# Reading a nanobody interface on a GntR-family regulator, one swap at a time

The target is a GntR-family transcriptional regulator from *Chthoniobacter flavus*, perhaps one domain of it; proteins of this family typically bind DNA through a winged helix-turn-helix domain. The binder is a nanobody of 121 residues, numbered straight along the chain rather than by an antibody scheme.

Target sequence: MLPFPLQIQPGLPISEQVVYAVKKAVISGLLKPGSRFPSVRAVSQELRIHPNTAHKAIGVLIDEGLLEVHPGIGTVVGQLPSAPSAKELKLFAGQVERLVVEAKNRRLRLDELQAMIERQWNRLTTR

Starting nanobody sequence: QVQLVETGGGLVQPGGSLRLSCAASGFTFSESIVGWARQVPGKGLEWVSYIGASGRIRYQDSVKGRFTISRDNAKSTVYLQMNSLKPEDTAVYYCATVYYDEDLGDYRASWGQGTQVTVSS

This is the structural model for those sequences.
Amino acid sequence: MLPFPLQIQPGLPISEQVVYAVKKAVISGLLKPGSRFPSVRAVSQELRIHPNTAHKAIGVLIDEGLLEVHPGIGTVVGQLPSAPSAKELKLFAGQVERLVVEAKNRRLRLDELQAMIERQWNRLTTR
Amino acid sequence: QVQLVETGGGLVQPGGSLRLSCAASGFTFSESIVGWARQVPGKGLEWVSYIGASGRIRYQDSVKGRFTISRDNAKSTVYLQMNSLKPEDTAVYYCATVYYDEDLGDYRASWGQGTQVTVSS
Repeated sequence: MLPFPLQIQPGLPISEQVVYAVKKAVISGLLKPGSRFPSVRAVSQELRIHPNTAHKAIGVLIDEGLLEVHPGIGTVVGQLPSAPSAKELKLFAGQVERLVVEAKNRRLRLDELQAMIERQWNRLTTR
Repeated sequence: QVQLVETGGGLVQPGGSLRLSCAASGFTFSESIVGWARQVPGKGLEWVSYIGASGRIRYQDSVKGRFTISRDNAKSTVYLQMNSLKPEDTAVYYCATVYYDEDLGDYRASWGQGTQVTVSS
């Protein structure tokens, strides 16, 4: 059993779905920092995906620091950084701009958008 | 098959600088995570810094601002510039890589033989 929920959706990049599911599990507290993470083979077998796909997804997670490989121990869930860098904030600002453009294009009011964001923030909090 | 050879260690006074180099072979260097771990006397092995294939860099808090990691994919080499060295930085420094092992079916970490860094008056 994988330590995070995921049902693969057809037609979407599988490795991106795996990466997102792990990120969501970390934010929600299902995956705790320092806990063991399954091998590439175990992920591949459980999700019934090609080993190369599982390999790529886990590689992205290691590169981003959400997973860490420790000599003699294996792969564990990494520590979340305490605060984003200035560079990371600039990237987030670009994503926010794209969201606002789409919201205005669909004629959403600011208060409606703010309420939607607040609901998701509260839903994904580890309380 | 995976080979990691560290150079650049030595004896240096507090406040001094050293540059470590690691020559790598036996794996696809440009697609691996490479970096440095250290063995402090009387303590276990601890990571120091890693740089990923995408160029993402991580540092242990105690070395941030003093150490700089870089990689040269054309030479299959990773470097660690260590400035403002302190006695607590005294350790054996190991070059480390994280790569996918097809036989294991998982990621693996490997390290070299190490190079001694001693910070003392």

Everything here, the structures and the verdicts on binding alike, comes from computation; nobody has measured any of it.

## The site and the starting contacts

The modelled site has two characters. One is a greasy, partly aromatic surface on the target: V40, H55, I58 and I62 on helices, then V69 on a strand and P71 in a loop. The other is acidic: D63, E64 and E88 on helices, and E68 on a strand.

The nanobody's CDR3 covers most of the first surface. Y107 reaches V40, H55, I58, G59 and I62 and also hydrogen-bonds there, Y100 rests on V40 and H55, and V98 meets V69. The backbone of D103, L104 and G105 hydrogen-bonds with R41, and G105 also pairs with V40. CDR2 faces the acids: A53 and S54 bond to D63, R56 to the backbone of E64, and R58 forms a salt bridge with E68. From CDR1, I33 sits against I62.

Each mutant below is compared with the parent sequence, meaning the best design at that point. A swap is carried forward only when its mutant replaces the parent.

## The CDR3 tip and its two tyrosines

The first mutant combines G52E, D103N and L104I. In the parent sequence, G52 in CDR2 only grazes the target's D63, while D103 and L104 in CDR3 each offer a backbone hydrogen bond to R41. The triple swap is predicted to diminish binding severely, so the parent stays. The model no longer settles on a reliable placement, which leaves no new contacts to read. Putting a negative glutamate near the negative D63 may contribute, but the three swaps cannot be separated.

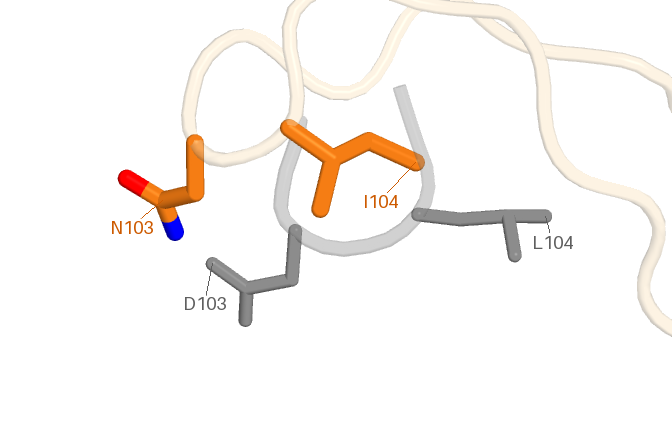
Close-up of L104I and D103N laid onto the earlier design's pose, with old side chains gray and new ones orange; no target residue (these would be blue) is close enough to be drawn. Only one of the repeated predictions is pictured each time, with dashes for its possible hydrogen bonds; the discussion ignores those that don't recur across predictions.

Next comes Y100L, alone. Y100 lies in CDR3 against the target's V40 and H55. Predicted affinity decreases sharply, and the parent is unchanged. Again no trustworthy pose emerges. Leucine is greasy enough for V40 but has neither an aromatic ring nor a hydroxyl, and that loss is the likely problem.

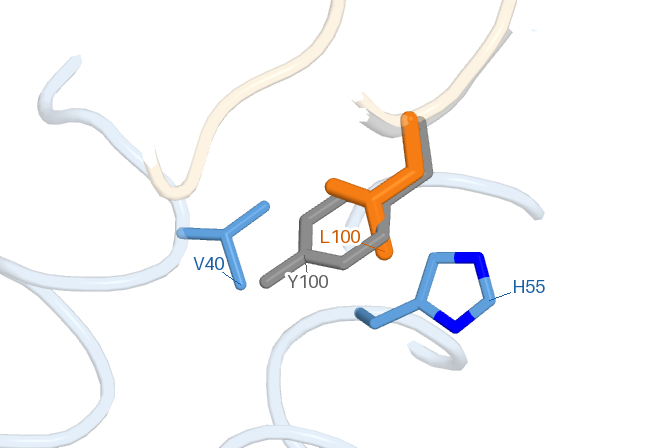
Close-up of Y100L beside the target's V40 and H55.

The third mutant carries G52A, Y107M and R108L. G52 still only skims D63, R108 has a marginal contact with V69, and Y107 is the broad CDR3 anchor, touching V40, H55, I58, G59 and I62 with hydrogen bonds to H55 and G59. Together the swaps are computed to be unfavorable, and the parent holds its place. A52 now sits against D63, and L108 is as marginal as R108 was. M107 keeps only V40 and I62. Elsewhere, Y50 gains a hydrogen bond to the backbone of D63 and the backbone of E102 gains one to R41, while R56 loses its packing on E64 and W111 its contact with P71. Methionine cannot replace tyrosine's hydroxyl, which may matter here, though the blame is shared among three swaps.

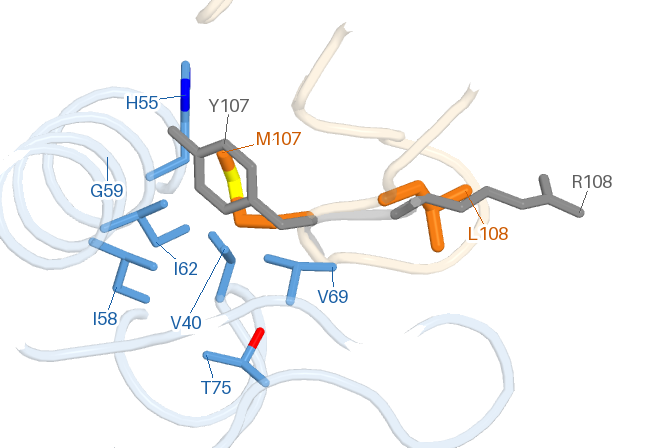
Close-up of Y107M and R108L, with the target's V40, H55, I58, G59, I62, V69 and T75.

Y100R returns to the tyrosine that covers V40 and H55, this time bringing in a long, positively charged side chain. It is predicted to destabilize the complex by a wide margin, and the parent remains. No dependable pose is left to inspect. A charge placed against a partly greasy patch is a plausible cause.

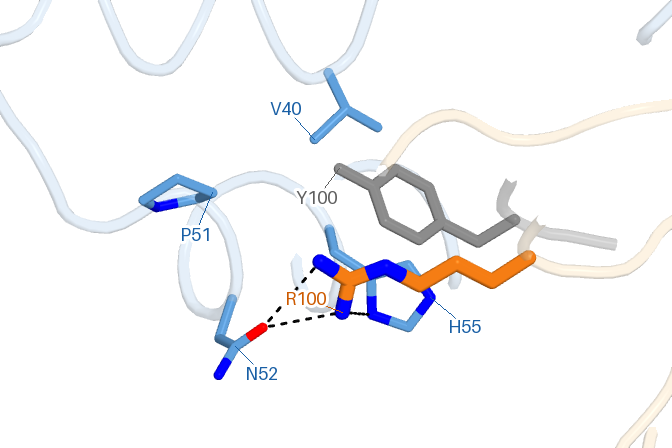
Close-up of Y100R near the target's V40, P51, N52 and H55.

## The end of CDR3, near V69 and P71

R108Y changes the residue next to Y107. The arginine has only a light contact with the target's V69. Predicted affinity stays about the same, so the swap is not carried forward. Y108 touches V69 just as lightly, and W47, a framework residue, gains a hydrogen bond to the backbone of V69. With so little contact before or after, the side chain here probably has little say.

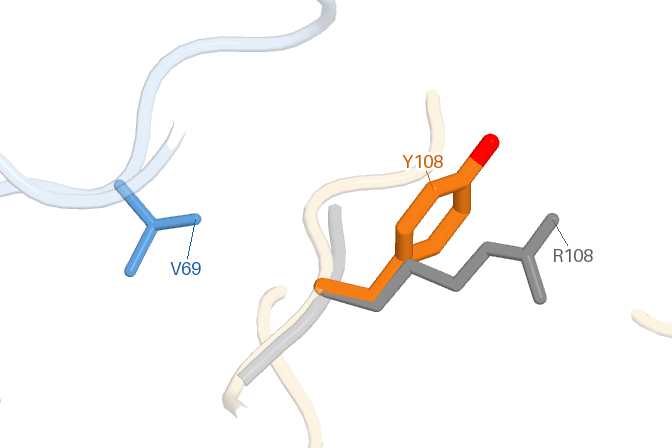
Close-up of R108Y and the target's V69.

One position further along, A109I exchanges a small side chain for a larger greasy one. A109 rests on the target's P71. This mutant is predicted to boost binding, and it becomes the parent sequence. I109 keeps P71 and adds V69, while W47 hydrogen-bonds to the backbone of V69. The likely reason is size: isoleucine can cover more of a greasy surface than alanine.

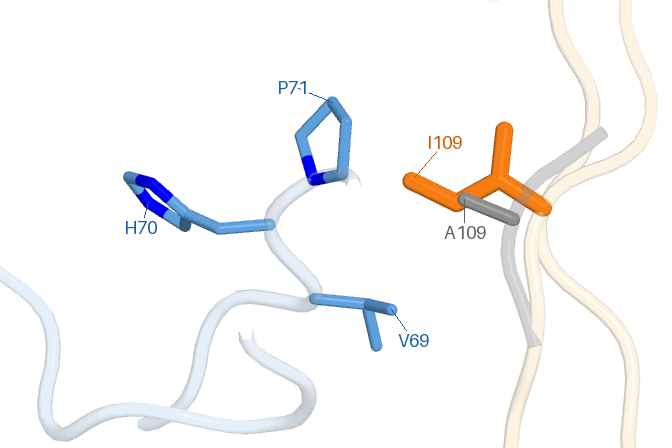
Close-up of A109I against the target's V69, H70 and P71.

## The tyrosines again, in the new parent

Y100F keeps the aromatic ring that lies on V40 and H55 and removes only the hydroxyl. Predicted affinity decreases, and the parent stays as it was. F100 still touches V40 and H55, so the listed contacts do not explain the drop. The missing hydroxyl is the only chemical difference, which suggests that its polarity counts in some way the contacts don't show.

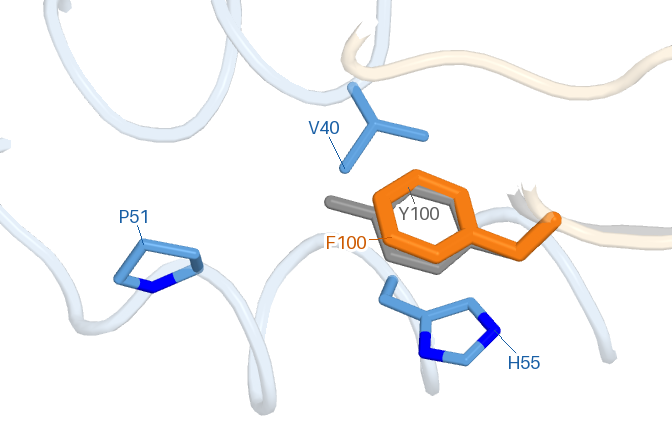
Close-up of Y100F with the target's V40, P51 and H55.

Y107I then tests the broad anchor, which touches V40, H55, I58, G59 and I62 and hydrogen-bonds to H55 and G59. The swap is computed to be strongly unfavorable; the parent is kept. I107 still meets V40, H55 and I58 and gains V69, but it loses G59, I62 and every hydrogen bond of the tyrosine. Around it, Y100 picks up P51, and the backbone bond to R41 passes from D103 to E102. Isoleucine is greasy but cannot hydrogen-bond through its side chain, and that is probably a large part of the cost.

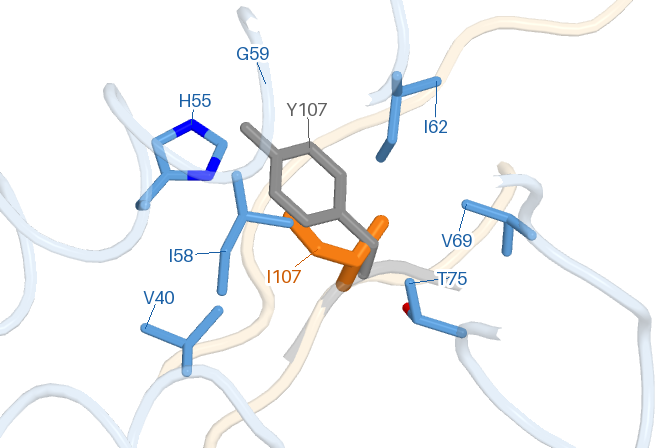
Close-up of Y107I amid the target's V40, H55, I58, G59, I62, V69 and T75.

## CDR1, CDR2 and CDR3 changed together

The next mutant joins I33F, S54R and Y100N. In the parent, I33 lies on the target's I62 and D63, S54 hydrogen-bonds to D63, and Y100 covers V40 and H55. The combination is predicted to diminish binding, and nothing is carried forward. F33 keeps I62 but drops D63, R54 merely brushes D63 without the serine's bond, and N100 holds H55 but not V40. Asparagine is smaller than tyrosine and has no ring, so lost coverage at position 100 may be part of it, but no single swap can be held responsible.

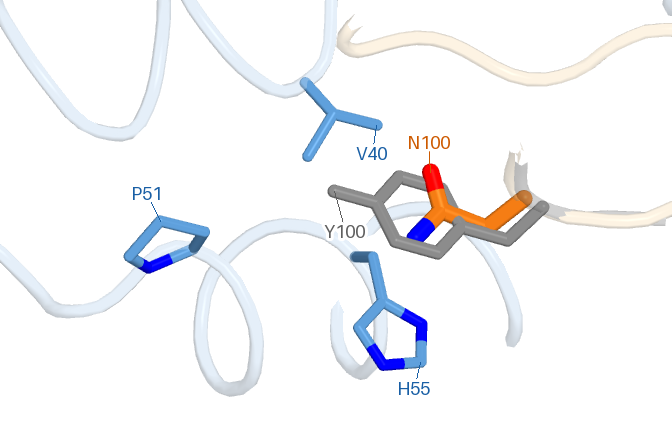
Close-up of Y100N, with the target's V40, P51 and H55.

Another triple follows: I33T, R56Q and Y100F. I33 and Y100 have the contacts just described, and R56 packs on E64 and forms a salt bridge with E88. Predicted affinity decreases heavily, leaving the parent in place. The pose is too uncertain to interpret. Y100F alone gives a milder drop and keeps a readable pose, so the other two swaps probably add to the damage. Neutral glutamine cannot form the salt bridge that arginine makes with E88, one likely contribution.

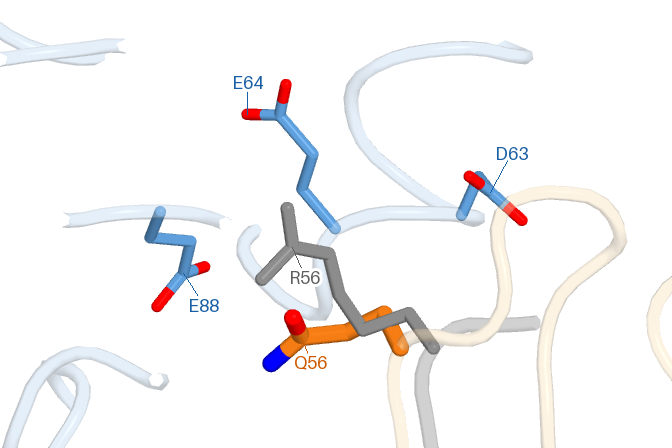
Close-up of R56Q near the target's D63, E64 and E88.

## The glycine turn at R41

G105S adds a small polar side chain where the CDR3 backbone pairs with V40 and R41. It is computed to be unfavorable, and the parent sequence survives. Yet S105 keeps the backbone pairing and even gains packing and a hydrogen bond to R41; what disappears is the backbone bond from neighboring L104 to R41. Extra contacts evidently do not guarantee a better prediction. The added bulk may disturb the loop.

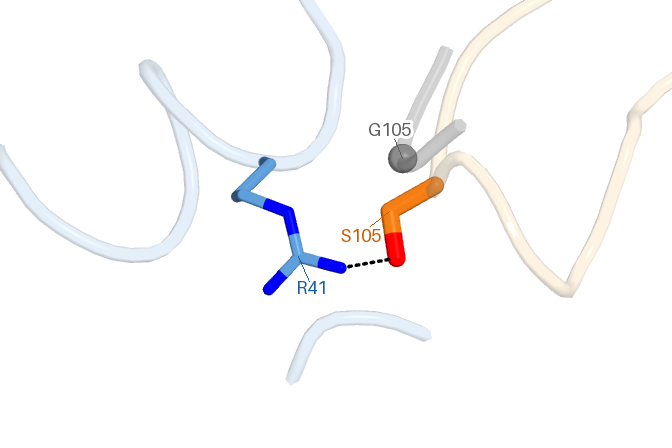
Close-up of G105S and the target's R41.

## CDR2 against the acidic patch

G52Y puts a large aromatic side chain where glycine only skims D63. The swap is predicted to destabilize the complex, and the parent is retained. Y52 now packs on I62 and D63, and Y107 gains V69, but W47 loses its hydrogen bond to the backbone of V69. The side chain finds partners, so sheer size, shifting its surroundings, is the likelier fault.

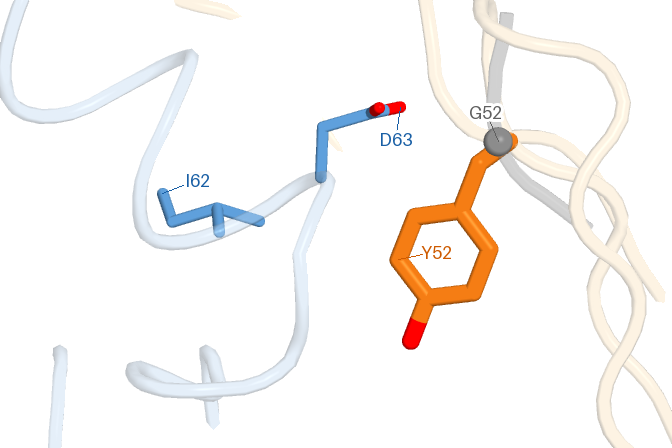
Close-up of G52Y beside the target's I62 and D63.

R58K exchanges one positive side chain for another at the salt bridge with E68. Predicted affinity increases, and K58 enters the parent sequence. The salt bridge to E68 remains, and R56 now also packs on P81. Keeping the positive charge fits the acidic partner, but the contacts do not really show why lysine should outdo arginine.

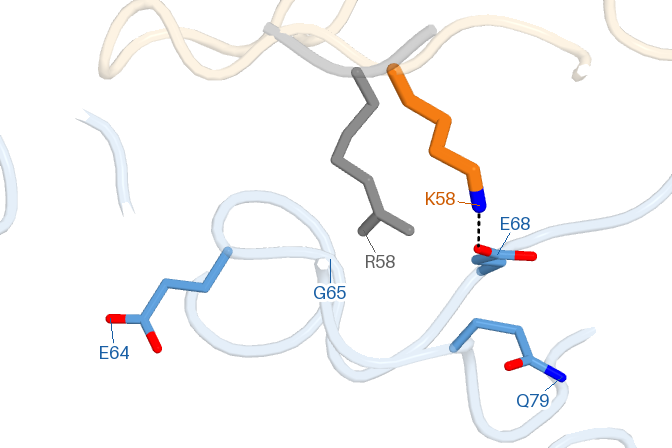
Close-up of R58K with the target's E64, G65, E68 and Q79.

The following mutant brings I33L, G52S and Y99L. I33 rests on I62 and D63, G52 skims D63, and Y99 has no lasting contact with the target. As a set, the swaps are predicted to stabilize the complex, and all three join the parent. S52 packs on D63 and hydrogen-bonds to both its side chain and its backbone. L33 touches I62 only lightly, and L99 still has no steady partner. I109 adds H70, while Y107 loses its bond to the H55 side chain. A small polar serine beside an acid is the most visible gain, though no mutant tests it apart from the other two.

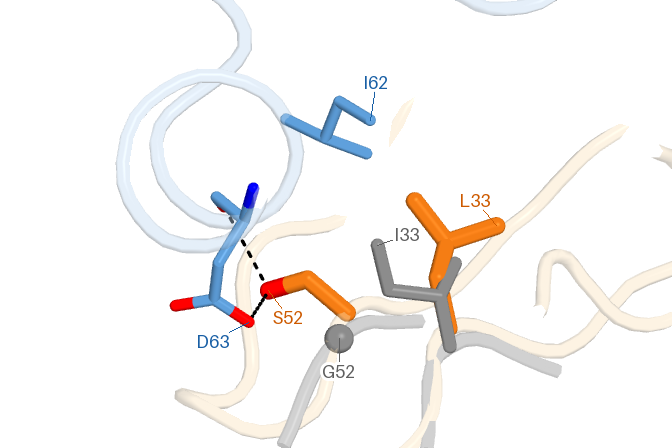
Close-up of G52S and I33L near the target's I62 and D63.

## Position 109 in the newest parent

I109A restores the small side chain at a position where isoleucine now covers V69, H70 and P71. Predicted affinity is essentially unchanged, so the parent keeps I109. A109 touches only P71, but W47 also packs on P71, Y50 packs on E68, and Y107 regains its bond to H55. These changes may offset the lost greasy contact.

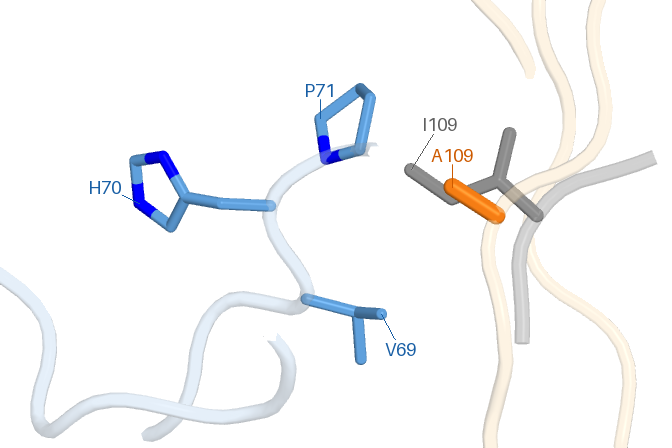
Close-up of I109A with the target's V69, H70 and P71.

The parent sequence standing at the end carries I33L, G52S, R58K, Y99L and A109I, and its predicted affinity is far above that of the starting nanobody.

Final nanobody sequence: QVQLVETGGGLVQPGGSLRLSCAASGFTFSESLVGWARQVPGKGLEWVSYISASGRIKYQDSVKGRFTISRDNAKSTVYLQMNSLKPEDTAVYYCATVLYDEDLGDYRISWGQGTQVTVSS

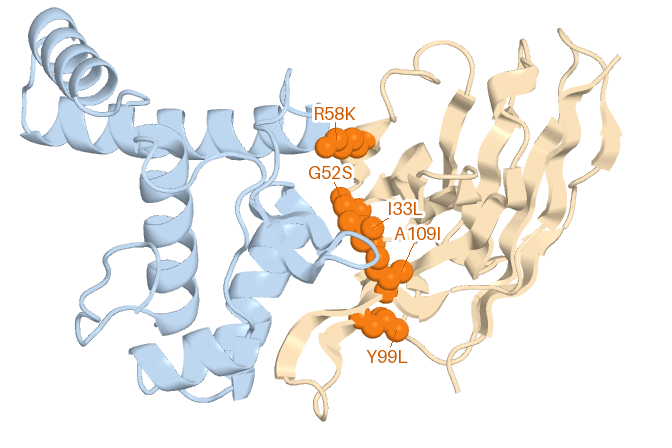
The whole final complex, with the target pale blue, the nanobody pale orange, and the side chains that differ from the start shown as orange spheres.

## What this target wants from a binder

The predictions favor a CDR3 built around two tyrosines. At position 100, next to V40 and H55, leucine and arginine fail badly, and phenylalanine costs something even with the ring in place; asparagine appears only in a weaker triple. The advice is to keep both ring and hydroxyl. At position 107, isoleucine is sharply worse despite good greasy contact, and methionine sits in a losing mutant too, so a side chain that is both broad and able to hydrogen-bond looks best.

Between them, G105 is best left as glycine, since even serine lowers the prediction. D103 and L104 meet R41 through their backbone, but their side chains are tested only within one failed triple, so their own preferences stay open. Position 108 appears forgiving, at least toward tyrosine.

Near V69 and P71, a greasy residue at 109 is a reasonable choice, but its value depends on context: isoleucine helps in the earlier parent, while returning to alanine makes no clear difference in the later one.

CDR2 should answer the acids. The predictions favor a positive side chain at 58 for E68, with lysine ahead of arginine. R56 faces E64 and E88, and its positive charge seems worth keeping, though its loss is tested only in company. At 52, beside D63, small and polar looks promising: serine arrives in a successful triple, tyrosine alone is unfavorable, and glutamate and alanine appear only in losing combinations. S54 bonds to D63, and its one replacement, arginine, also comes in a weaker mixed mutant. At 33, leucine is acceptable within a successful set, while phenylalanine and threonine occur only in unsuccessful ones.

What to avoid, then, is negative charge near D63, bulk at 52 or 105, and purely greasy stand-ins for the two tyrosines. A longer list of contacts is not enough by itself: G105S and G52Y both gain some and are still predicted to bind less well.